The target is a type II toxin-antitoxin system RelE/ParE family toxin from Lactobacillus.

Target sequence: MTKKVIFEYYDEKEFKNFLYSLPNKEAAKLLVTINKISEYGLLIAQEQQWVKKLENNLFEIRSIYGSDITRALYFHKSGKYYVITHGFKKKKQKTPDFEKDHAKNIRKRVLKRNKNEN

Starting nanobody, numbered sequentially along the chain: QVQLQESGGGLVQAGGSLRLSCAASGSISSFLYTGWYRQAPGKQRELVAVIIVDDTDYADSVKGRFTISRDNAKNTVYLQMDSLRPEDTAVYYCNAYFRRNLLISYWGQGTQVTVSS

Folding the sequences together gives this model.
């Protein structure tokens, strides 16, 4: 059975470096959450609150380990393919505007490139 | 070049027990996490149990009956399955991430568990 969601990483080296900066348990919890979203799909992921919509075509993967909050932003590219832009630790409450702006800039680049290739 | 090999599946009567093993080989480093998924015919693959270092978590349907554990010296993860029910019939897959290759999800080929009533 194929996965319901396929995540690509905009910058694999950057995302790996982010994961390496986390304690093993936090990194593992985020990867487990990403894997569950891929296997179960977005309807279940939304029901289980593993993801949250931030704005049109911008979403947040939510991983919590103890009091530590780890996030990854993603957007829909095409079909089953979604792109994780980057990860960060959320220190307090709302996702900072600069994190959303960063993801939106990546989204603009990827969707423009994808349209030109089609 | 990492390989995961499941073993320990088979046919068992309801109420019985089985112990699954997932052995890692190749150019491995420390497990970041290991988990067991299962897939019954015509159903979606579902997470059964995970172990992250020494923390464990389970699907509600198996809590109290299944126990995941790890032997680091043997690079092996186990799933002890007690009080088995016909509904536990599935192919069980081992899944792992390793510290060295964080973005690569490794999967075994699966081992069949069949629970007869």
């Amino acid at each position: 059975m194929t996965k319901k969601v396929i995540f690509e990483y905009y910058d694999e080296k950057e995302f790996k470096n982010f994961l390496y900066s986390l304690p093993n348990k936090e990194a593992a919890k985020l990867l487990v959450t990403i894997n569950k979203i891929s296997e179960y799909g977005l309807l279940i992921a939304q029901e289980q609150q593993w993801v949250k919509k931030l704005e049109n075509n911008l979403f947040e993967i939510r991983s919590i380990y103890g009091s530590d909050i780890t996030r990854a932003l993603y957007f829909h590219k095409s079909g089953k393919y979604y792109v994780i832009t980057h990860g960060f630790k959320k220190k307090k409450q709302k996702t900072p505007d600069f994190e959303k702006d960063h993801a939106k800039n990546i989204r603009k680049r990827v969707l423009k490139r994808n349209k030109n290739e089609n | 070049q990492v390989q995961l090999q499941e073993s320990g599946g088979g046919l068992v009567q309801a109420g019985g027990s089985l112990r699954l093993s997932c052995a890692a080989s190749g150019s491995i480093s420390s497990f970041l996490y290991t988990g067991w998924y299962r897939q019954a015919p015509g159903k979606q693959r579902e997470l059964v149990a995970v172990i992250i270092v020494d923390d464990t978590d389970y699907a509600d349907s198996v809590k109290g009956r299944f126990t995941i554990s790890r032997d680091n010296a043997k690079n092996t993860v186990y799933l002890q399955m007690d009080s088995l029910r016909p509904e536990d019939t599935a192919v069980y897959y081992c899944n792992a991430y390793f510290r060295r290759n964080l973005l690569i999800s490794y999967w075994g080929q699966g081992t069949q568990v069949t629970v007869s009533s």

Every structure and outcome here is computed, with nothing measured in a lab.

The first mutant is Leu102Pro, in CDR3, where the leucine packs against target Leu19 and Tyr20. As a result of this edit, predicted affinity is gained. Proline keeps those contacts and adds target Lys16, and its ring may steady the loop against this helix. This mutant becomes the reference, the design that further edits build on.

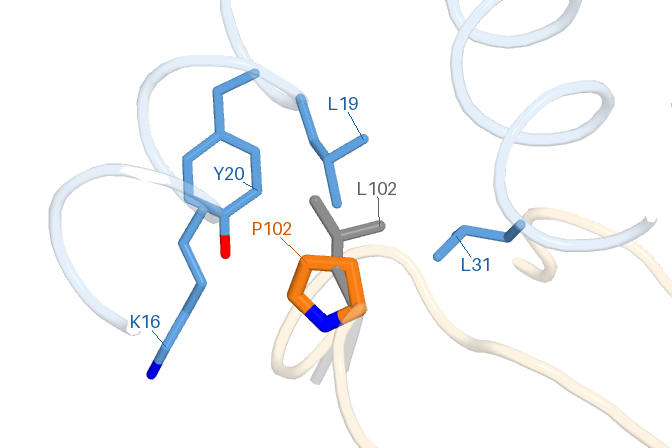
Leu102Pro beside target Lys16, Leu19 and Tyr20, with the old side chain gray, the new one orange and target residues blue. Here and below, any dashes link polar atoms that lie close in one sampled model; a bond that most other predictions lack is treated as absent in the text.

Tyr97Leu and Asn101Leu both edit CDR3, where the tyrosine rests on target Leu31 and Asn35 and the asparagine grazes target Lys16 and Tyr20. Once they are introduced, the modelled interaction weakens sharply. No reliable pose emerges to show which edit is responsible, and the reference stays.

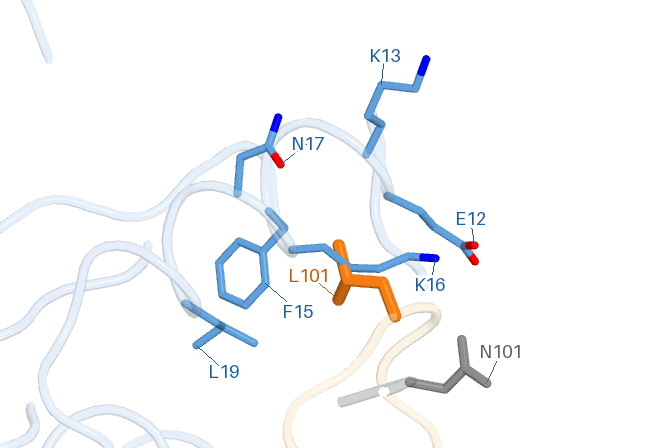
Asn101Leu laid onto the earlier pose, near target Lys16, Asn17 and Leu19.

Thr34Ile changes a CDR1 residue with no steady target contact, and Ser105Asn changes a CDR3 hydrogen-bond partner of target Asn35. Together they seem to enhance predicted affinity. Asn105 keeps the bond and Ile34 stays off the target, while nanobody Val53 picks up target Asn24 and some packing on target lysines is lost. Neither edit can be credited alone, and both join the reference.

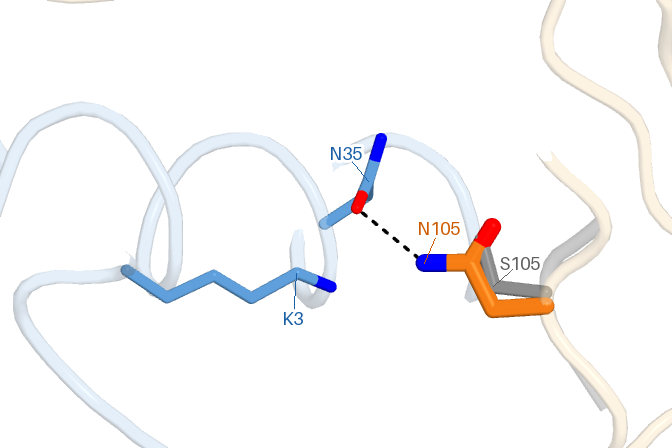
Ser105Asn with target Lys3 and Asn35.

Next come Leu32Phe and Arg99Gly. CDR1's Leu32 touches target Asn24 and Ala28, while CDR3's Arg99 packs on target Tyr20 and hydrogen-bonds to both Tyr20 and Asn24. The predicted binding outcome, compared with the reference, is a large loss. Phenylalanine touches more of the target, but glycine keeps only the backbone bond to Tyr20. Losing the long side chain, or loosening the loop, may outweigh the added packing.

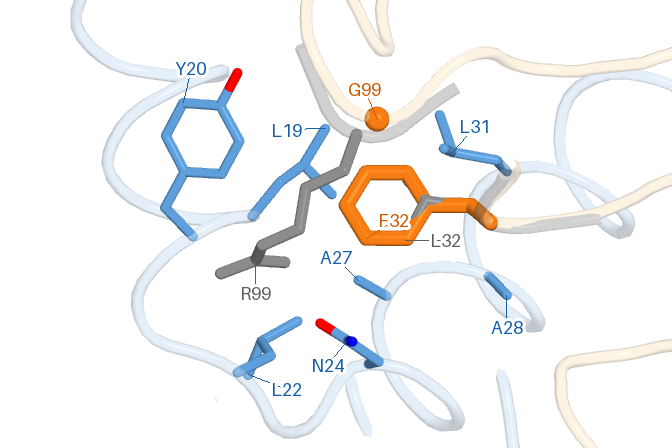
Leu32Phe and Arg99Gly near target Tyr20, Asn24, Ala28 and Leu31.

Arg99Trp with Pro102Gly replaces two nanobody residues that lean on target Tyr20. Honestly, this mutant looks like a big step backward in the prediction. It has no dependable pose, though a bulky ring and a flexible glycine could each unsettle the loop.

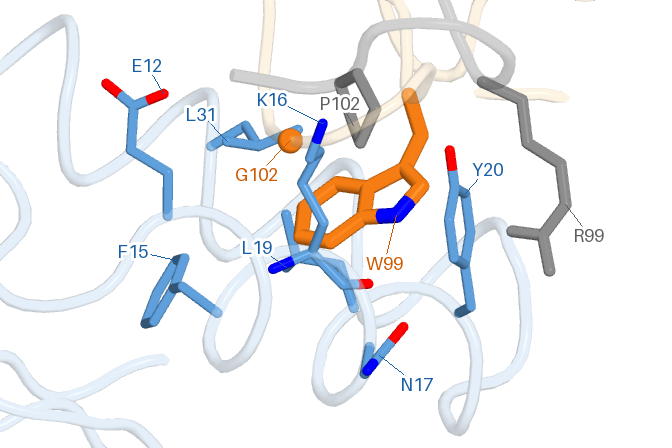
Arg99Trp and Pro102Gly laid onto the earlier pose, near target Lys16, Leu19 and Tyr20.

Asp55Asn and Leu103Phe act at separate sites. CDR2's Asp55 forms a salt bridge with target Lys25 and a hydrogen bond with target Tyr65, and CDR3's Leu103 sits against target Tyr9, Glu12, Phe15 and Lys16. As a result of these edits, much predicted affinity is lost. Neutral asparagine keeps the hydrogen bond but not the salt bridge, and phenylalanine loses Tyr9. Either charge or fit could be the cause.

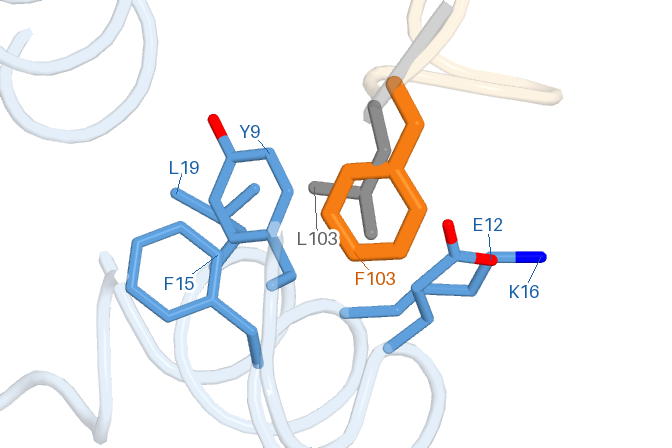
Leu103Phe among target Tyr9, Glu12, Phe15 and Lys16.

Asp55Arg reverses the charge facing target Lys25, while Pro102Met replaces the ring on target Lys16, Leu19 and Tyr20. Once both are introduced, the modelled interaction weakens greatly. The pose shifts, bringing Arg55 to target Tyr20 and leaving Met102 skimming target residues 6 to 9 and Tyr81. Repulsion from Lys25 may contribute.

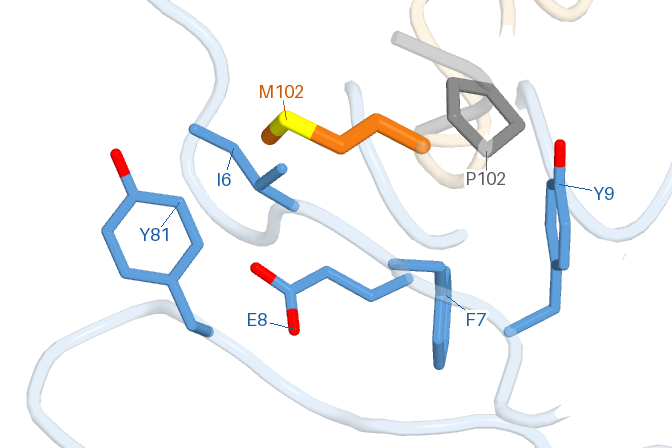
Pro102Met near target Ile6, Phe7, Glu8, Tyr9 and Tyr81, with the old binder laid onto the new pose.

Tyr97Pro and Arg99Lys alter the residues contacting target Leu31, Tyr20 and Asn24. The pair seems to diminish predicted affinity. Both replacements barely reach those partners, and nanobody Asn95 loses its hydrogen bond to target Asn35. Proline may be distorting the start of CDR3.

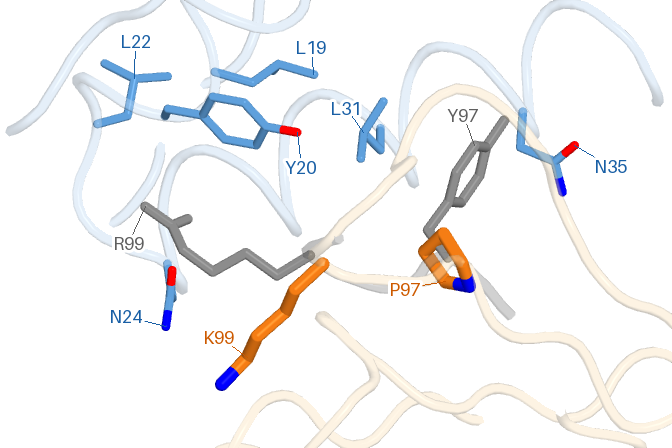
Tyr97Pro and Arg99Lys near target Tyr20, Asn24, Leu31 and Asn35.

In the Arg100Val, Leu103Arg mutant, the edits fall on a residue whose backbone bonds to target Tyr20 and on the leucine beside target Tyr9 and Phe15. Against the reference, the computed outcome is a heavy loss. No trustworthy pose is found, but a charged arginine plausibly suits that partly aromatic patch poorly.

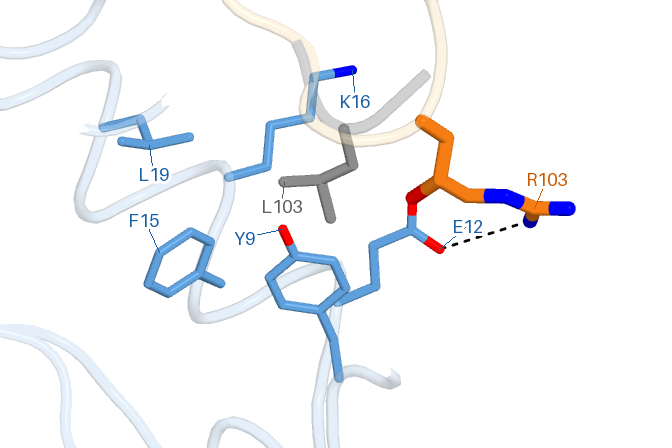
Leu103Arg with target Tyr9, Glu12, Phe15 and Lys16.

Arg99Lys now appears alone, at the position contacting target Tyr20 and Asn24. Honestly, this mutant looks like a wash in the prediction. Lysine, also long and positive, keeps the hydrogen bonds to both. This points to Tyr97Pro, or the combination, as the source of the earlier pair's loss. The reference keeps arginine.

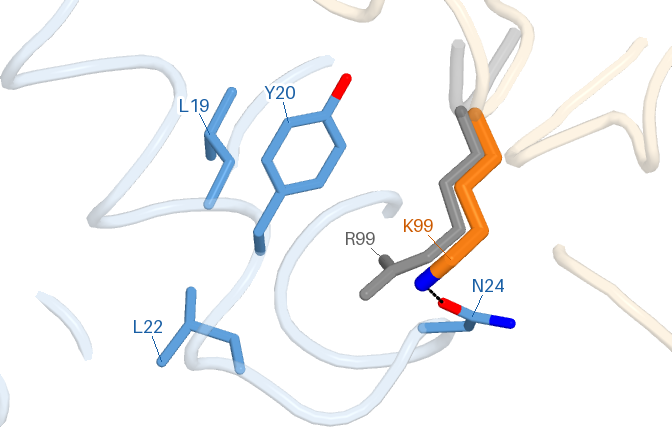
Arg99Lys beside target Tyr20 and Asn24.

Pro102Leu restores the starting residue where proline touches target Lys16, Leu19 and Tyr20. As a result, predicted affinity is lost. The Lys16 contact disappears, mirroring the first mutant and supporting a real preference for proline in the model.

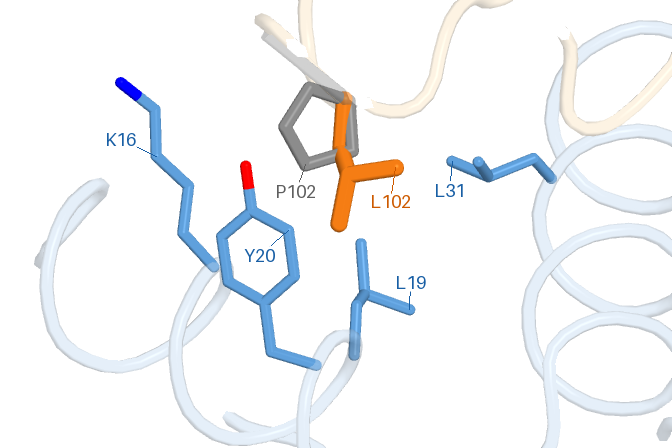
Pro102Leu beside target Lys16, Leu19 and Tyr20.

Tyr33Pro, in CDR1, and Tyr97His replace tyrosines resting on target Val32 and Leu31, respectively. Once they are introduced, the modelled interaction persists essentially unaltered. Pro33 spans target Ala28, Leu31 and Val32, and His97 still meets Leu31. Smaller rings can apparently cover this nonpolar stretch, but the reference stays.

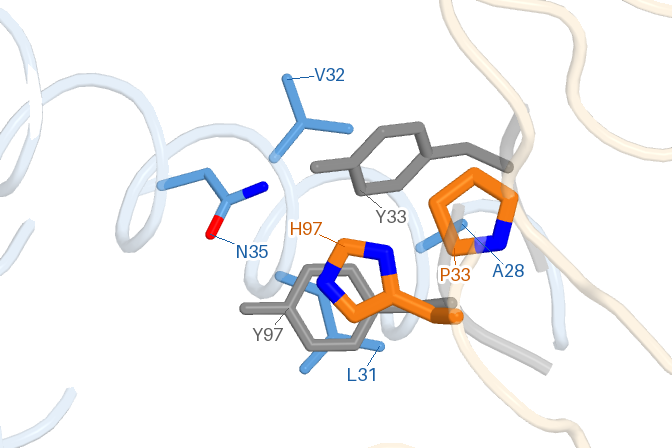
Tyr33Pro and Tyr97His near target Ala28, Leu31 and Val32.

Pro102Phe puts an aromatic ring where proline meets target Lys16, Leu19 and Tyr20. It seems to diminish predicted affinity severely. Phenylalanine holds only Leu19 and Tyr20, as leucine did, suggesting that extra nonpolar bulk cannot substitute for proline's shape.

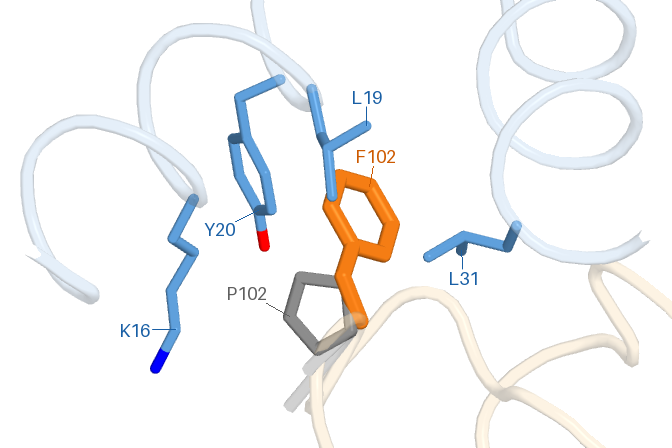
Pro102Phe beside target Lys16, Leu19 and Tyr20.

Arg100Met with Leu103Arg revisits the backbone link to target Tyr20 and the packing around target Phe15. The predicted outcome relative to the reference is a large loss, with no credible pose. Arg103 is shared with the earlier Arg100Val mutant and is the natural suspect, although both mutants also remove Arg100.

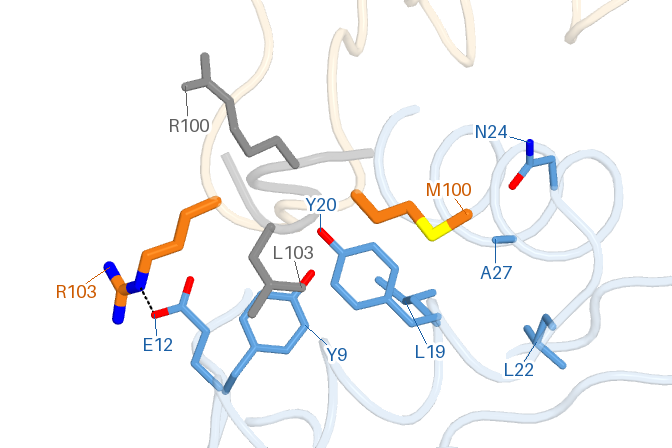
Arg100Met and Leu103Arg near target Tyr9, Glu12, Leu19 and Tyr20.

Tyr97Gln and Pro102Phe change the residues lying on target Leu31 and on target Lys16, Leu19 and Tyr20. Honestly, the mutant looks like a step backward in predicted binding. All those contacts survive, so they do not explain the result. Because Phe102 reaches Lys16 here, proline's advantage probably involves loop conformation beyond that contact.

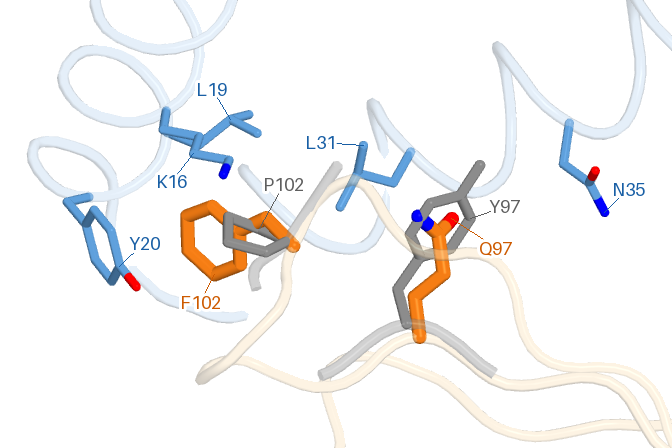
Tyr97Gln and Pro102Phe near target Lys16, Leu19, Tyr20 and Leu31.

Asp55Thr and Leu103Tyr replace the partner of target Lys25 and Tyr65 and the leucine against target Tyr9, Glu12, Phe15 and Lys16. As a result of the pair, predicted affinity is lost. Threonine only brushes Lys25, forming neither polar link, and tyrosine misses Phe15. Either change could account for the drop.

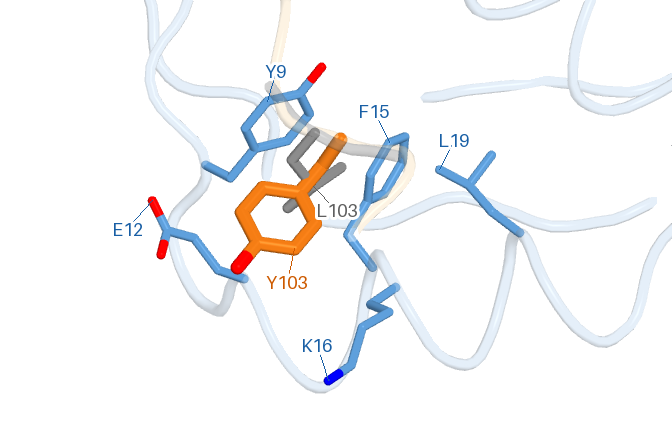
Leu103Tyr among target Tyr9, Glu12, Phe15 and Lys16.

Asp57Leu changes a CDR2 residue without steady target contact, and Tyr97Ala trims the ring touching target Leu31. Once they are introduced, the modelled interaction strengthens. Leu57 packs on target Lys29, probably along its hydrocarbon stem, and nanobody Ile52 regains target Lys25, while Ala97 makes no lasting contact. The added CDR2 packing may help, though neither edit is tested alone. Both enter the reference.

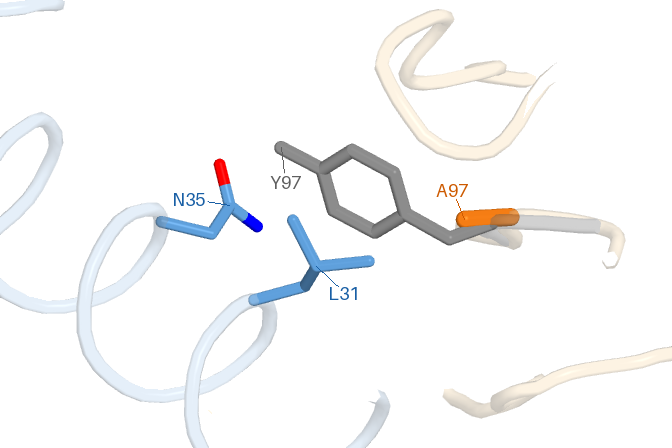
Tyr97Ala with target Leu31 and Asn35.

This reference is the best design overall, carrying Thr34Ile, Asp57Leu, Tyr97Ala, Leu102Pro and Ser105Asn. It has a confidently modelled interface and is predicted to bind far better than the start.

Final sequence: QVQLQESGGGLVQAGGSLRLSCAASGSISSFLYIGWYRQAPGKQRELVAVIIVDDTLYADSVKGRFTISRDNAKNTVYLQMDSLRPEDTAVYYCNAAFRRNPLINYWGQGTQVTVSS

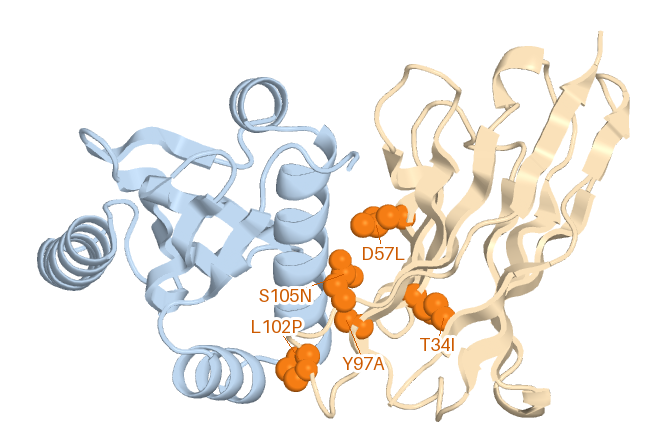
The final complex, with the target pale blue, the binder pale orange and side chains that differ from the start as orange spheres.

The predictions favor a CDR3 fitted to the target helix running from Glu12 to Tyr20. Proline at nanobody position 102 has the clearest support. It works alongside leucine at 103, a long positive side chain at 99, and backbone bonds from 99 and 100 to target Tyr20.

Along the next target helix, the favored design places nonpolar side chains from nanobody positions 32, 33, 52, 53 and 57 over the stretch from Asn24 to Val32. Nanobody Asp54 pairs with target Lys25, and Asp55 bonds to target Tyr65. Nanobody Tyr37, Asn95 and Asn105 hydrogen-bond to target Asn35, while framework residues, including Arg45, meet target Glu39 and Tyr40. Position 97 can be small, at least alongside Leu57.

The predictions disfavor leucine or phenylalanine in place of Pro102. With less certainty, because the edits come in pairs, they also warn against replacing Asp55, placing proline at 97, glycine or tryptophan at 99, or arginine or an aromatic ring at 103.